The target was a YozE SAM-like domain-containing protein from Streptomyces.

Target sequence: MNDTADFTRWLKSHTDELNRLGSFARAVANDPHWPAAATVETYREYLEGRGAAPEVIDTLRQAWNEFQHQPHSH

Starting antibody Fv, with heavy (HC) and light (LC) chains each numbered sequentially: VH: QVQLVQSGAEVKKPGASVKVSCKASGYISPGLFIHWVRQAPGQGLEWMGRILVFFNKIKYAPRLQDRVTMTRDTSTSTVYMELSSLRSEDTAVYYCARTDITLFTNRDYWGQGTTVTVSS VL: DVVMTQSPLSLPVTLGQPASISCKSSQSLLDKQGEQMLNWFQQRPGQSPRRLIYEASTRDSGVPDRFSGSGSGTDFTLKISRVEAEDVGVYYCMQILKTPDTFGQGTRLEIK

The predicted pose of the binder on its target:
């Protein structure tokens, strides 16, 4: 997978989890305005611009950290 | 505001099937899970499975997976649980519930329960 | 399956006094995101269950602050700081880390 789609694609693979990551994945999957292929800063700015609570921003950071520590998926 | 309304009580013979419905009002949250939980008379709660309604993804309790089927009808905001090959030990109150953790709401909603009685 | 063990199973309490319910799991309920995947439910007589606490310690919306949850890993506690008459019912812990989701046996709280 290319870097521009990798995080969002990875995130959407978690839509059946009962934790905060799963809840975030489902919200992203149902958001037609979710930024295409972006940096974590772009995603943060997008969420903040929509009034996201600090808990949502923390979940984005945790998800990004998890994504960056996953095994490679060439 | 949000309510889960279940179908009425059922009396069944052993070997039959029962299909319980659960209709959600105010069904606007993406990523909605509906869980099914049952409670035999005088007993505790038993988780039967869950359906992720938007994605149509289902997990069943392994003890029941050969007999339970969960389906949905998004046009009526209704989910169904069907239990086949009924036995007397399946006599219970069956609940549907929305109990998922969300980033945007922090409460659960339960149906009123559906009594299923299995007797000869 | 993850076994959830509650104690006590019956808990008579004097009105206005504190109550404490223990829940122990057969394995850690900590997930990879650092969440304790443990919920507490209340079932009043003749009613459907209601969630009180999620993630071990976070109160659900509309739950009175006299209810609190604590614990981590395998050991969890639900506390009621001052029991009121409407608190009569059965309390369940539930783990949601591993399928199948499993409940404790329940703790019946009653006013003595």
């Amino acid at each position: 997978m290319n870097d521009t789609a990798d995080f969002t694609r990875w995130l959407k693979s978690h839509t059946d989890e009962l934790n905060r990551l799963g809840s975030f994945a489902r919200a992203v999957a149902n958001d037609p305005h979710w930024p295409a292929a972006a940096t974590v800063e772009t995603y943060r700015e997008y969420l903040e611009g929509r009034g996201a609570a600090p808990e949502v921003i923390d979940t984005l950071r945790q998800a990004w950290n998890e994504f960056q520590h996953q095994p490679h998926s060439h | 505001q949000v309510q889960l309304v279940q179908s009425g009580a059922e009396v069944k013979k052993p070997g039959a099937s029962v299909k319980v419905s659960c209709k959600a009002s105010g069904y606007i949250s993406p990523g909605l899970f509906i869980h099914w939980v049952r409670q035999a008379p005088g007993q505790g709660l038993e988780w039967m499975g869950r359906i992720l309604v938007f994605f149509n993804k289902i997990k069943y309790a392994p003890r029941l997976q050969d007999r339970v089927t969960m389906t949905r009808d998004t046009s009526t905001s209704t989910v169904y649980m069907e239990l086949s090959s009924l036995r007397s030990e399946d006599t219970a109150v069956y609940y549907c519930a929305r109990t998922d953790i969300t980033l945007f709401t922090n409460r659960d909603y339960w149906g009123q329960g559906t009594t299923v009685t299995v007797s000869s | 399956d993850v076994v959830m063990t509650q104690s006590p199973l019956s808990l008579p309490v004097t009105l206005g006094q504190p109550a404490s319910i223990s829940c122990k799991s057969s394995q850690s309920l900590l997930d990879k995101q650092g969440e304790q995947m443990l919920n507490w439910f209340q079932q009043r007589p003749g009613q459907s269950p209601r969630r009180l606490i999620y993630e071990a310690s976070t109160r659900d919306s509309g739950v009175p602050d006299r209810f609190s949850g604590s614990g981590s890993g395998t050991d969890f506690t639900l506390k009621i700081s001052r029991v009121e008459a409407e608190d009569v019912g059965v309390y369940y812990c539930m783990q949601i880390l591993k399928t199948p989701d499993t409940f404790g046996q329940g703790t019946r709280l009653e006013i003595k």

Every structure and outcome here is a model's prediction, and none was tested in the lab.

## Design 1: HC Ile101Gly + Leu103Val

In CDR-H3, HC Ile101 grazed target Ser23 and Arg26, while HC Leu103 rested on the target's helical Phe24 and Val56. Neither the variant nor the starting design was predicted to be the better binder, so the start remained the reference. HC Gly101 just reached target Leu18, and HC Val103 lay against target Arg20 and Glu55. HC Phe104 took over target Val56, perhaps compensating for the smaller side chains.

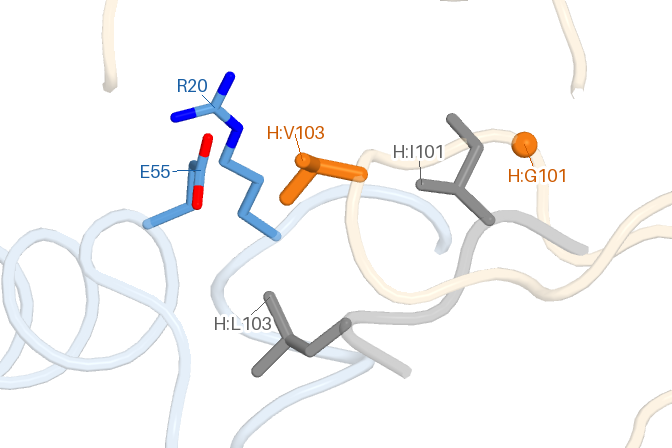
HC Ile101Gly + Leu103Val, with the old binder overlaid on the new pose, old side chains gray, new ones orange, and target Arg20 and Glu55 blue. Throughout, dashed lines are the polar contacts of just the one model drawn; the text goes by what most predictions agree on, which may be fewer bonds.

## Design 2: HC Pro30Gln + Gly31Leu

In CDR-H1, HC Pro30 touched target Asn30, and the HC Gly31 backbone hydrogen-bonded to target Arg26. The variant was predicted to bind about as strongly as the reference and was not kept. HC Gln30 found no lasting partner, but HC Leu31 covered target Ala29 and Asn30. HC Lys57 gained a salt bridge to target Asp16 while HC Leu52 left target Arg26, so gains and losses may have cancelled.

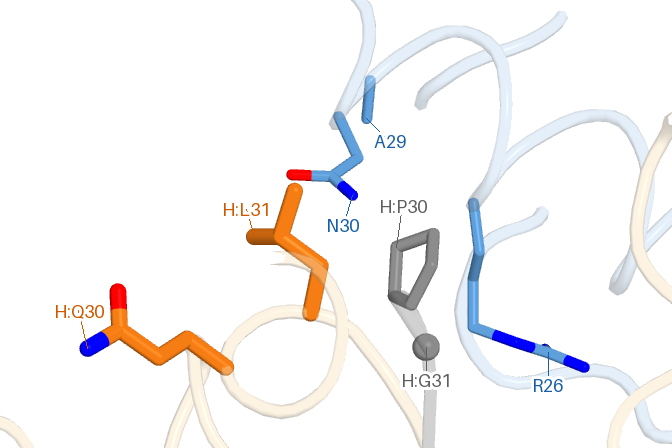
HC Pro30Gln + Gly31Leu beside target Arg26, Ala29 and Asn30.

## Design 3: HC Pro30Thr

This time only the proline against target Asn30 changed. One would expect this variant to bind about as tightly as the reference, which stayed. HC Thr30 made no steady contact, and HC Phe104 picked up target Ala52. The proline's contact was probably a minor one.

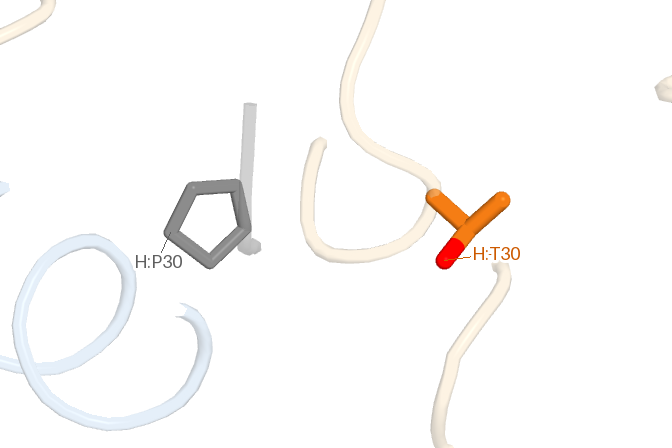
HC Pro30Thr, with the old binder overlaid on the new pose and no target residue near enough to draw.

## Design 4: HC Phe33Gly + LC Glu35Thr

HC Phe33 in CDR-H1 lay against target Asp16, Leu18 and Arg26. LC Glu35 in CDR-L1 touched target Asn19 and Arg20, hydrogen-bonding to the latter's backbone. Between reference and variant, the better predicted binder was the reference. The variant could not be placed reliably, leaving its contacts unknown. Removing the ring probably opened a gap, and threonine may be too short for the hydrogen bond, but the effects were not separated.

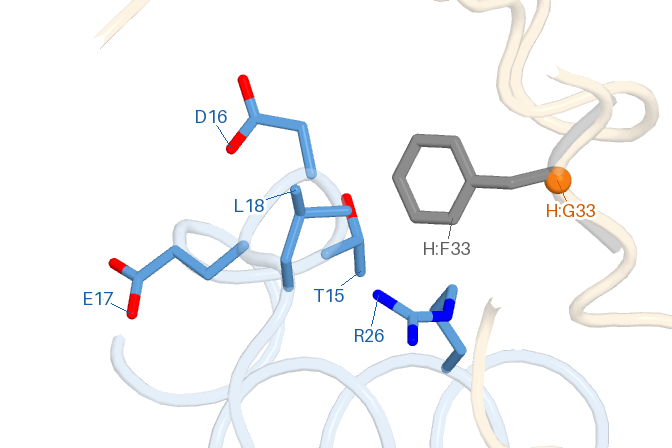
HC Phe33Gly overlaid on the reference pose, near target Asp16, Leu18 and Arg26.

## Design 5: LC Ile96Val

LC Ile96 in CDR-L3 packed against Leu18 in a target loop. The variant was predicted to bind less strongly and was dropped. No dependable binding geometry emerged. Valine is only one carbon smaller, which suggests that the hydrophobic fit around target Leu18 had little slack.

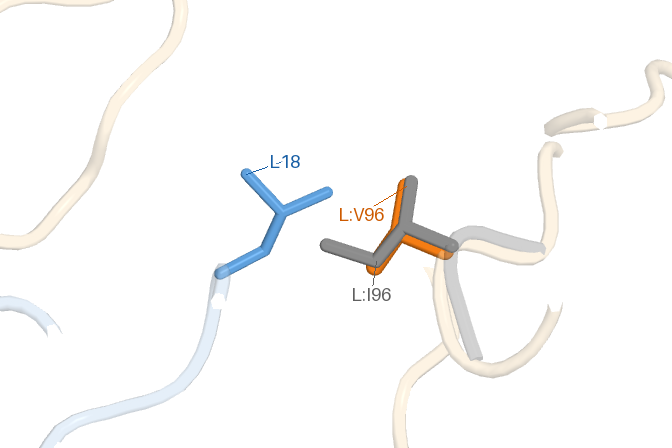
LC Ile96Val overlaid on the reference pose, next to target Leu18.

## Design 6: HC Thr99Leu + Ile101Tyr

In CDR-H3, HC Thr99 had no steady target contact, and HC Ile101 only brushed target Ser23 and Arg26. The variant was expected to bind more tightly and became the reference. HC Tyr101 packed against target Asn19 and Arg20, while HC Leu99 stayed off the target. HC Leu103 added target Glu55 and Thr59, and HC Phe104 added target Val56. The ring may have filled spare room, or the leucine may have shaped the loop from within; neither was tried alone.

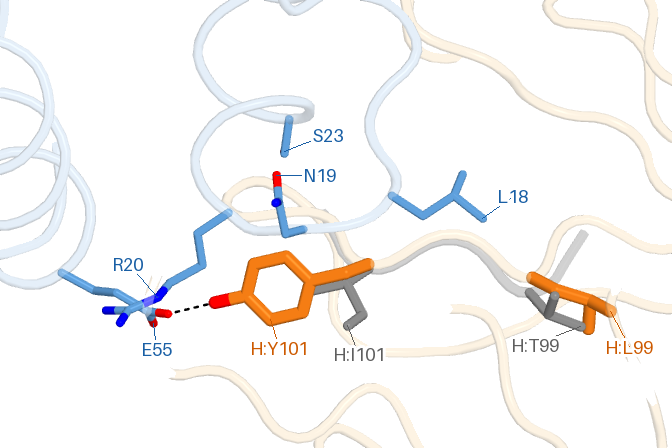
HC Thr99Leu + Ile101Tyr with target Asn19, Arg20, Ser23 and Glu55.

## Design 7: HC Tyr101Arg + LC Gln33Arg

HC Tyr101 lay on target Asn19 and Arg20. LC Gln33 in CDR-L1 touched target Leu21 and hydrogen-bonded to target Glu66. Neither variant nor reference was the better predicted binder, so the reference stood. LC Arg33 kept target Leu21 and formed salt bridges with target Glu17 and Glu66, but HC Arg101 only skimmed the surface. The pose shifted, and HC Leu103 traded target Glu55 and Val56 for target Ala27 and Asp31. Better charge pairing may have been offset by poorer packing.

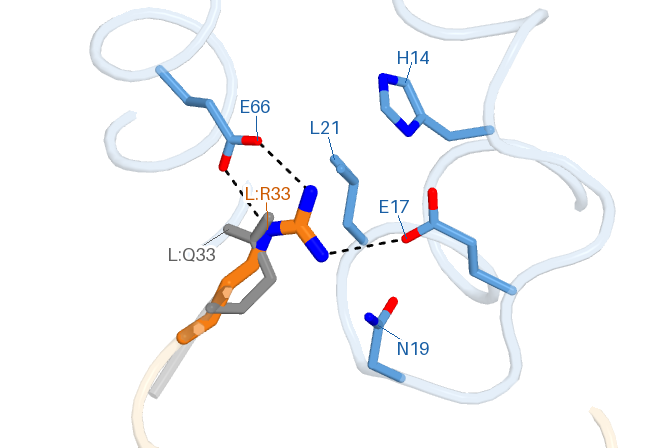
LC Gln33Arg among target Glu17, Leu21 and Glu66.

## Design 8: HC Leu103Ala + LC Met37Ile

HC Leu103 sat among the target's helical Arg20, Ser23, Phe24, Glu55, Val56 and Thr59. LC Met37 in CDR-L1 touched target Leu18 and Asn19. The variant was predicted to bind far less strongly and was discarded. It had no trustworthy pose. Alanine probably left the helical patch uncovered, and branched isoleucine may have fitted poorly where flexible methionine had been. Either or both could explain the loss.

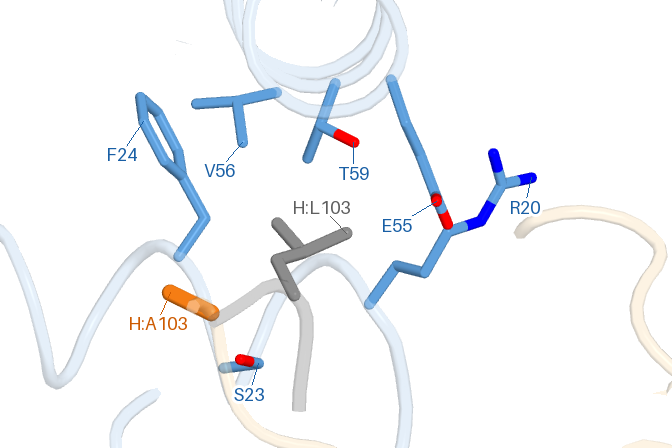
HC Leu103Ala overlaid on the reference pose, facing target Phe24, Glu55, Val56 and Thr59.

## Design 9: HC Arg50Leu + LC Gln33Asn

HC Arg50 in CDR-H2 flanked target Leu18, while LC Gln33 reached target Leu21 and Glu66. The reference was by far the better predicted binder. The variant's placement was too uncertain to read contacts from. Both substitutions shortened a side chain and one removed a charge, so lost reach or weaker attraction to the target's acidic loop may have contributed.

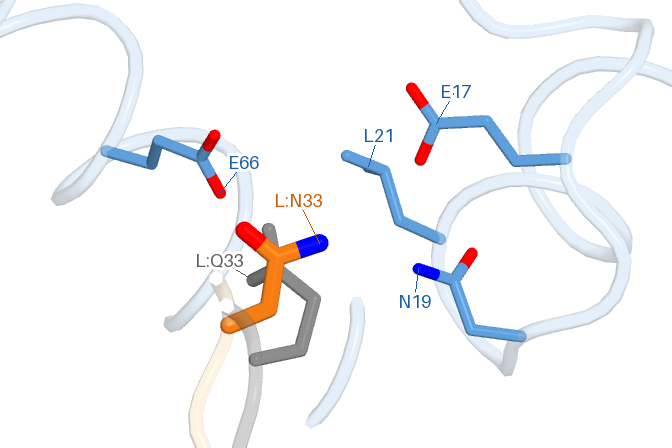
LC Gln33Asn with target Glu17, Asn19, Leu21 and Glu66.

## Design 10: HC Tyr101Leu

The ring on target Asn19 and Arg20 was now replaced on its own. The variant was modelled as binding less strongly and was not kept. HC Leu101 made a backbone hydrogen bond to target Ser23 but did not reproduce the ring's packing, and HC Leu103 lost target Glu55 and Thr59. In this background, tyrosine apparently helped to seat CDR-H3.

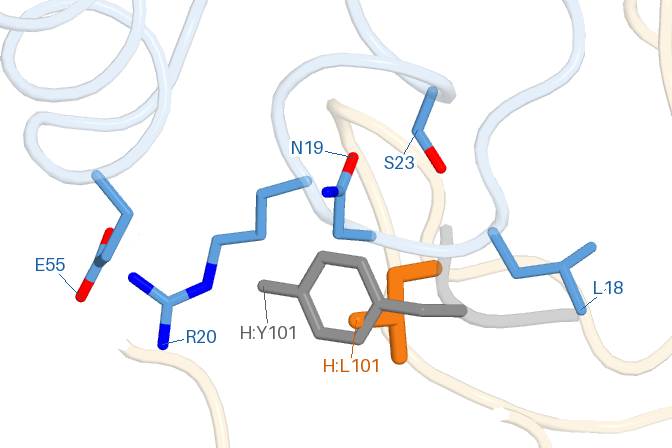
HC Tyr101Leu beside target Asn19, Arg20 and Ser23.

## Design 11: HC Phe104Pro

HC Phe104 in CDR-H3 covered target Ala27 and Val56. One would expect the variant to bind more weakly, so phenylalanine stayed. HC Pro104 had no lasting contact, and HC Leu103 came away from target Phe24 and Thr59, although HC Tyr101 gained a backbone hydrogen bond to target Ser23. Proline removed hydrophobic surface and may also have distorted the loop.

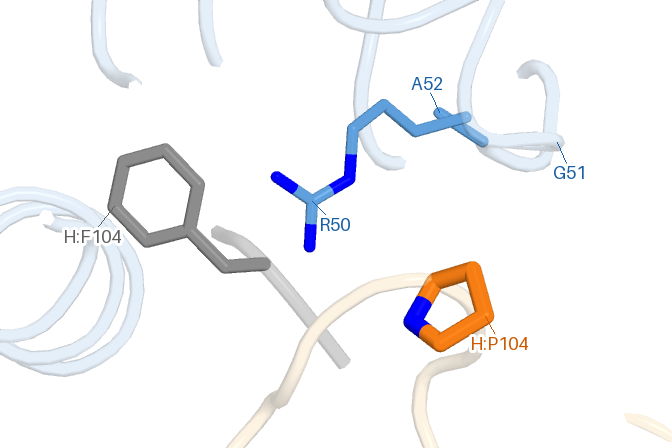
HC Phe104Pro, with the old binder overlaid on the new pose, near target Arg50, Gly51 and Ala52.

## Design 12: HC Tyr101Gln + LC Glu35Asp

Both old residues touched target Asn19 and Arg20, and LC Glu35 also held that arginine through a salt bridge and a hydrogen bond to its backbone. The reference was the better predicted binder and was retained. LC Asp35 preserved those polar links but no longer packed against the arginine. HC Gln101 met target Leu18, with a backbone hydrogen bond to target Ser23. Thinner packing around target Arg20 was a plausible cause, and either substitution could have contributed.

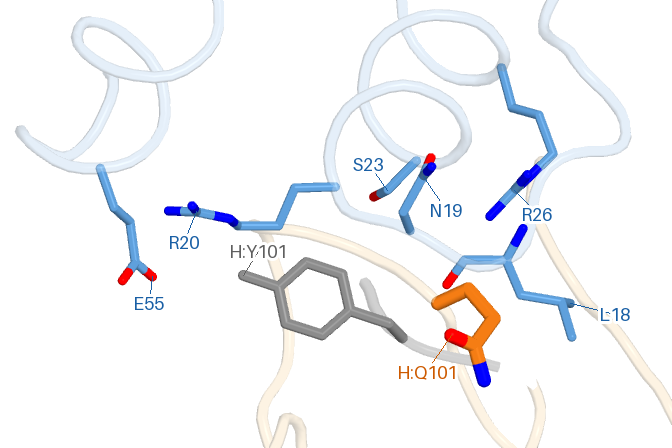
HC Tyr101Gln with target Leu18, Asn19, Arg20 and Ser23.

## Design 13: LC Lys32Tyr

LC Lys32 in CDR-L1 made only glancing contact with target Glu66. The variant was predicted to bind more strongly and became the reference. LC Tyr32 hydrogen-bonded to target His14 and Glu17 and lay against that glutamate. The gain belonged to this substitution alone, probably because a rigid ring with a hydroxyl engaged the polar edge better than a mobile lysine did.

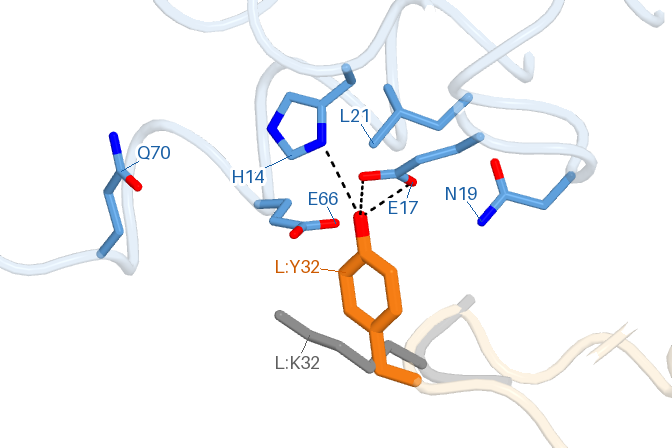
LC Lys32Tyr among target His14, Glu17, Leu21 and Glu66.

## Design 14: HC Tyr101Leu + LC Tyr32Ser

HC Tyr101 now touched target Asn19, Arg20 and Ser23, hydrogen-bonding to the arginine, while LC Tyr32 held target His14 and Glu17. The variant was expected to bind far more weakly and was dropped. No reliable pose was found. Serine was probably too short to replace LC Tyr32, compounding an HC substitution that had been unfavorable in design 10.

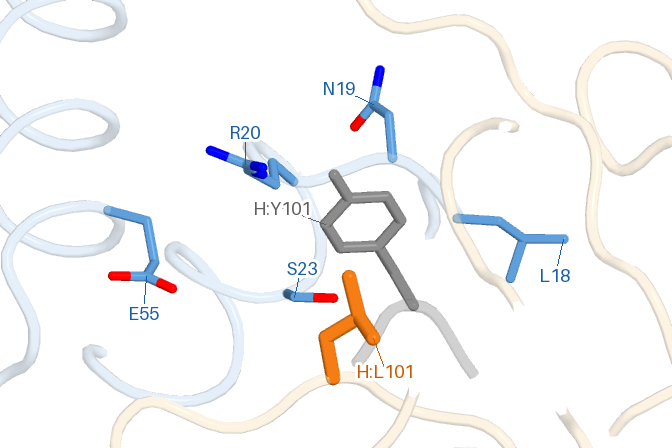
HC Tyr101Leu near target Leu18, Asn19, Arg20 and Ser23.

## Design 15: HC Phe33His

The HC Phe33 ring spanned target Asp16, Leu18 and Arg26. Of reference and variant, the reference was the much better predicted binder. HC His33 kept target Leu18 and Arg26 but lost the aspartate. Other contacts went too, including HC Phe55 on target Ala29 and HC Tyr101 on target Asn19. A polar ring was probably a poor neighbor for target Leu18.

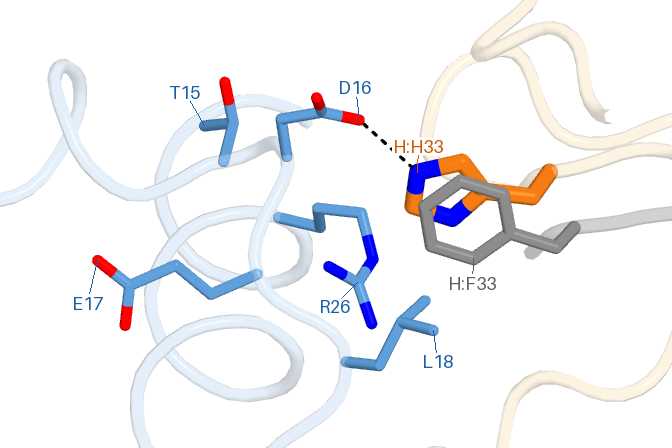
HC Phe33His beside target Asp16, Leu18 and Arg26.

## Design 16: HC Tyr101Ile + LC Tyr32Lys

Both tyrosines reverted to the starting residues, removing the HC ring from target Asn19, Arg20 and Ser23 and the LC ring from target His14 and Glu17. The variant was computed to bind far less strongly and was set aside. It could not be positioned with confidence. HC Leu99, the only remaining change from the start, apparently could not make up for the lost packing and hydrogen bonds.

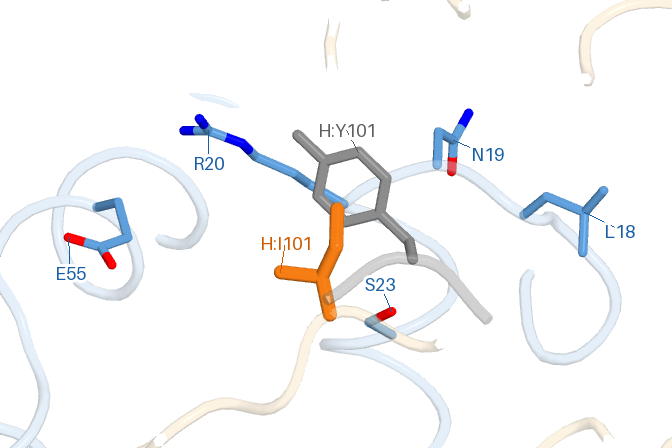
HC Tyr101Ile with target Asn19, Arg20 and Ser23.

## Design 17: HC Tyr101Leu + Asp108Met

HC Tyr101 engaged target Asn19, Arg20 and Ser23, whereas HC Asp108, at the base of CDR-H3, had no steady target contact. One would expect this variant to bind more tightly, and it became the reference. HC Leu101 packed against target Leu18 and made a backbone hydrogen bond to target Arg26, which HC Gly31 released. HC Met108 stayed off the target. HC Arg50 gained a hydrogen bond to the target Asp16 backbone, as did HC Lys57 to target Thr15, and LC Tyr32 reached target Leu21. HC Phe33 lost target Asp16, and HC Leu103 lost target Glu55.

HC Leu101 had fared poorly in designs 10 and 14, both of which lacked LC Tyr32 and HC Met108. Its value therefore seemed to depend on context. Methionine may have reshaped the loop, or the LC tyrosine may have supported the new fit, but no variant distinguished these explanations.

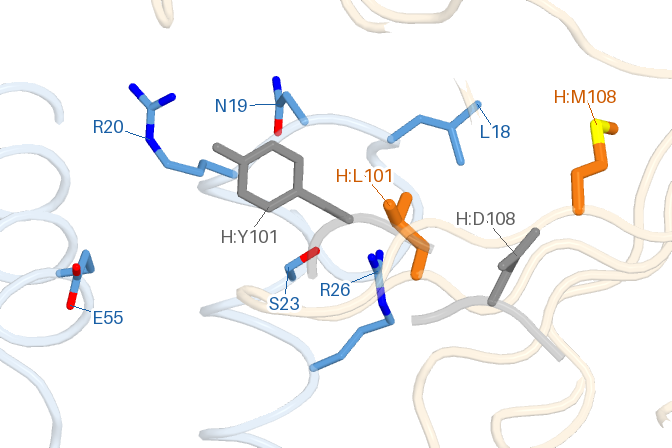
HC Tyr101Leu + Asp108Met with target Leu18, Arg20, Ser23 and Arg26.

## Design 18: HC Phe33Leu + LC Asp31Thr

HC Phe33 touched target Leu18 and Arg26, and LC Asp31 in CDR-L1 hydrogen-bonded to target Asn19. Neither variant nor reference was predicted to bind better, so the reference stayed. HC Leu33 retained only target Leu18, and LC Thr31 touched target Asn19 without the hydrogen bond. LC Tyr32 left target His14 and Glu17 for target Asn65, while LC Gln33 and Glu35 gained packing that may have compensated. Leucine was tolerated here where histidine had not been, suggesting that HC position 33 needed hydrophobicity more than a ring.

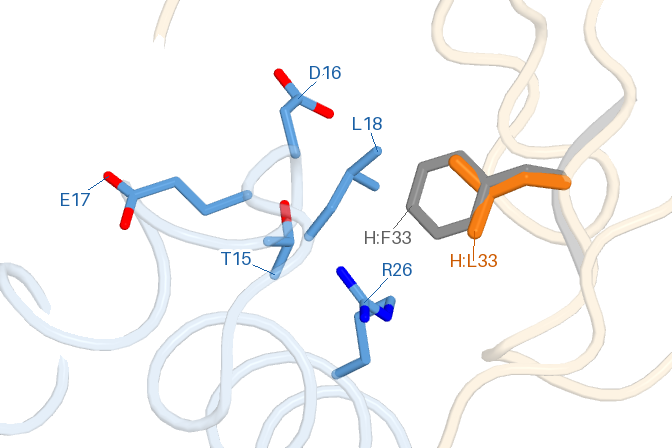
HC Phe33Leu near target Asp16, Leu18 and Arg26.

## The final design

Design 17 was the best overall and was predicted to bind far better than the start, with a confidently modelled interface. Its net substitutions were HC Thr99Leu + Ile101Leu + Asp108Met and LC Lys32Tyr.

Final sequence: VH: QVQLVQSGAEVKKPGASVKVSCKASGYISPGLFIHWVRQAPGQGLEWMGRILVFFNKIKYAPRLQDRVTMTRDTSTSTVYMELSSLRSEDTAVYYCARLDLTLFTNRMYWGQGTTVTVSS VL: DVVMTQSPLSLPVTLGQPASISCKSSQSLLDYQGEQMLNWFQQRPGQSPRRLIYEASTRDSGVPDRFSGSGSGTDFTLKISRVEAEDVGVYYCMQILKTPDTFGQGTRLEIK

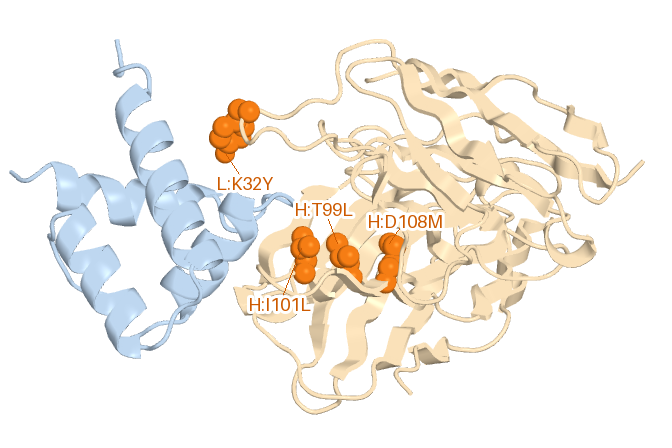
The final complex, with the target pale blue, the binder pale orange, and side chains that differ from the start as orange spheres.

## What this target wants

The predictions favored a close, largely nonpolar enclosure around target Leu18, formed by HC Phe33, Arg50 and Leu101 with LC Met37 and Ile96. They also favored hydrophobic side chains at HC 103 and 104 over the helical patch around target Phe24 and Val56.

Polar contacts surrounded this core. The best-isolated gain was tyrosine at LC 32, reaching target His14 and Glu17. LC Asp31 and Glu35 engaged target Asn19 and Arg20, while HC Arg50 and Lys59 paired with target Asp16. HC 101 favored tyrosine in one background and leucine alongside HC Met108 and LC Tyr32, so an unfavorable substitution can deserve a second try once its surroundings change. HC 30 tolerated replacement, and new salt bridges did not guarantee a gain.

Single substitutions argued against histidine at HC 33, valine at LC 96 and proline at HC 104. With less certainty about individual causes, the paired predictions also disfavored glycine at HC 33, alanine at HC 103, leucine at HC 50, isoleucine at LC 37, and shorter side chains at LC 32, 33 and 35.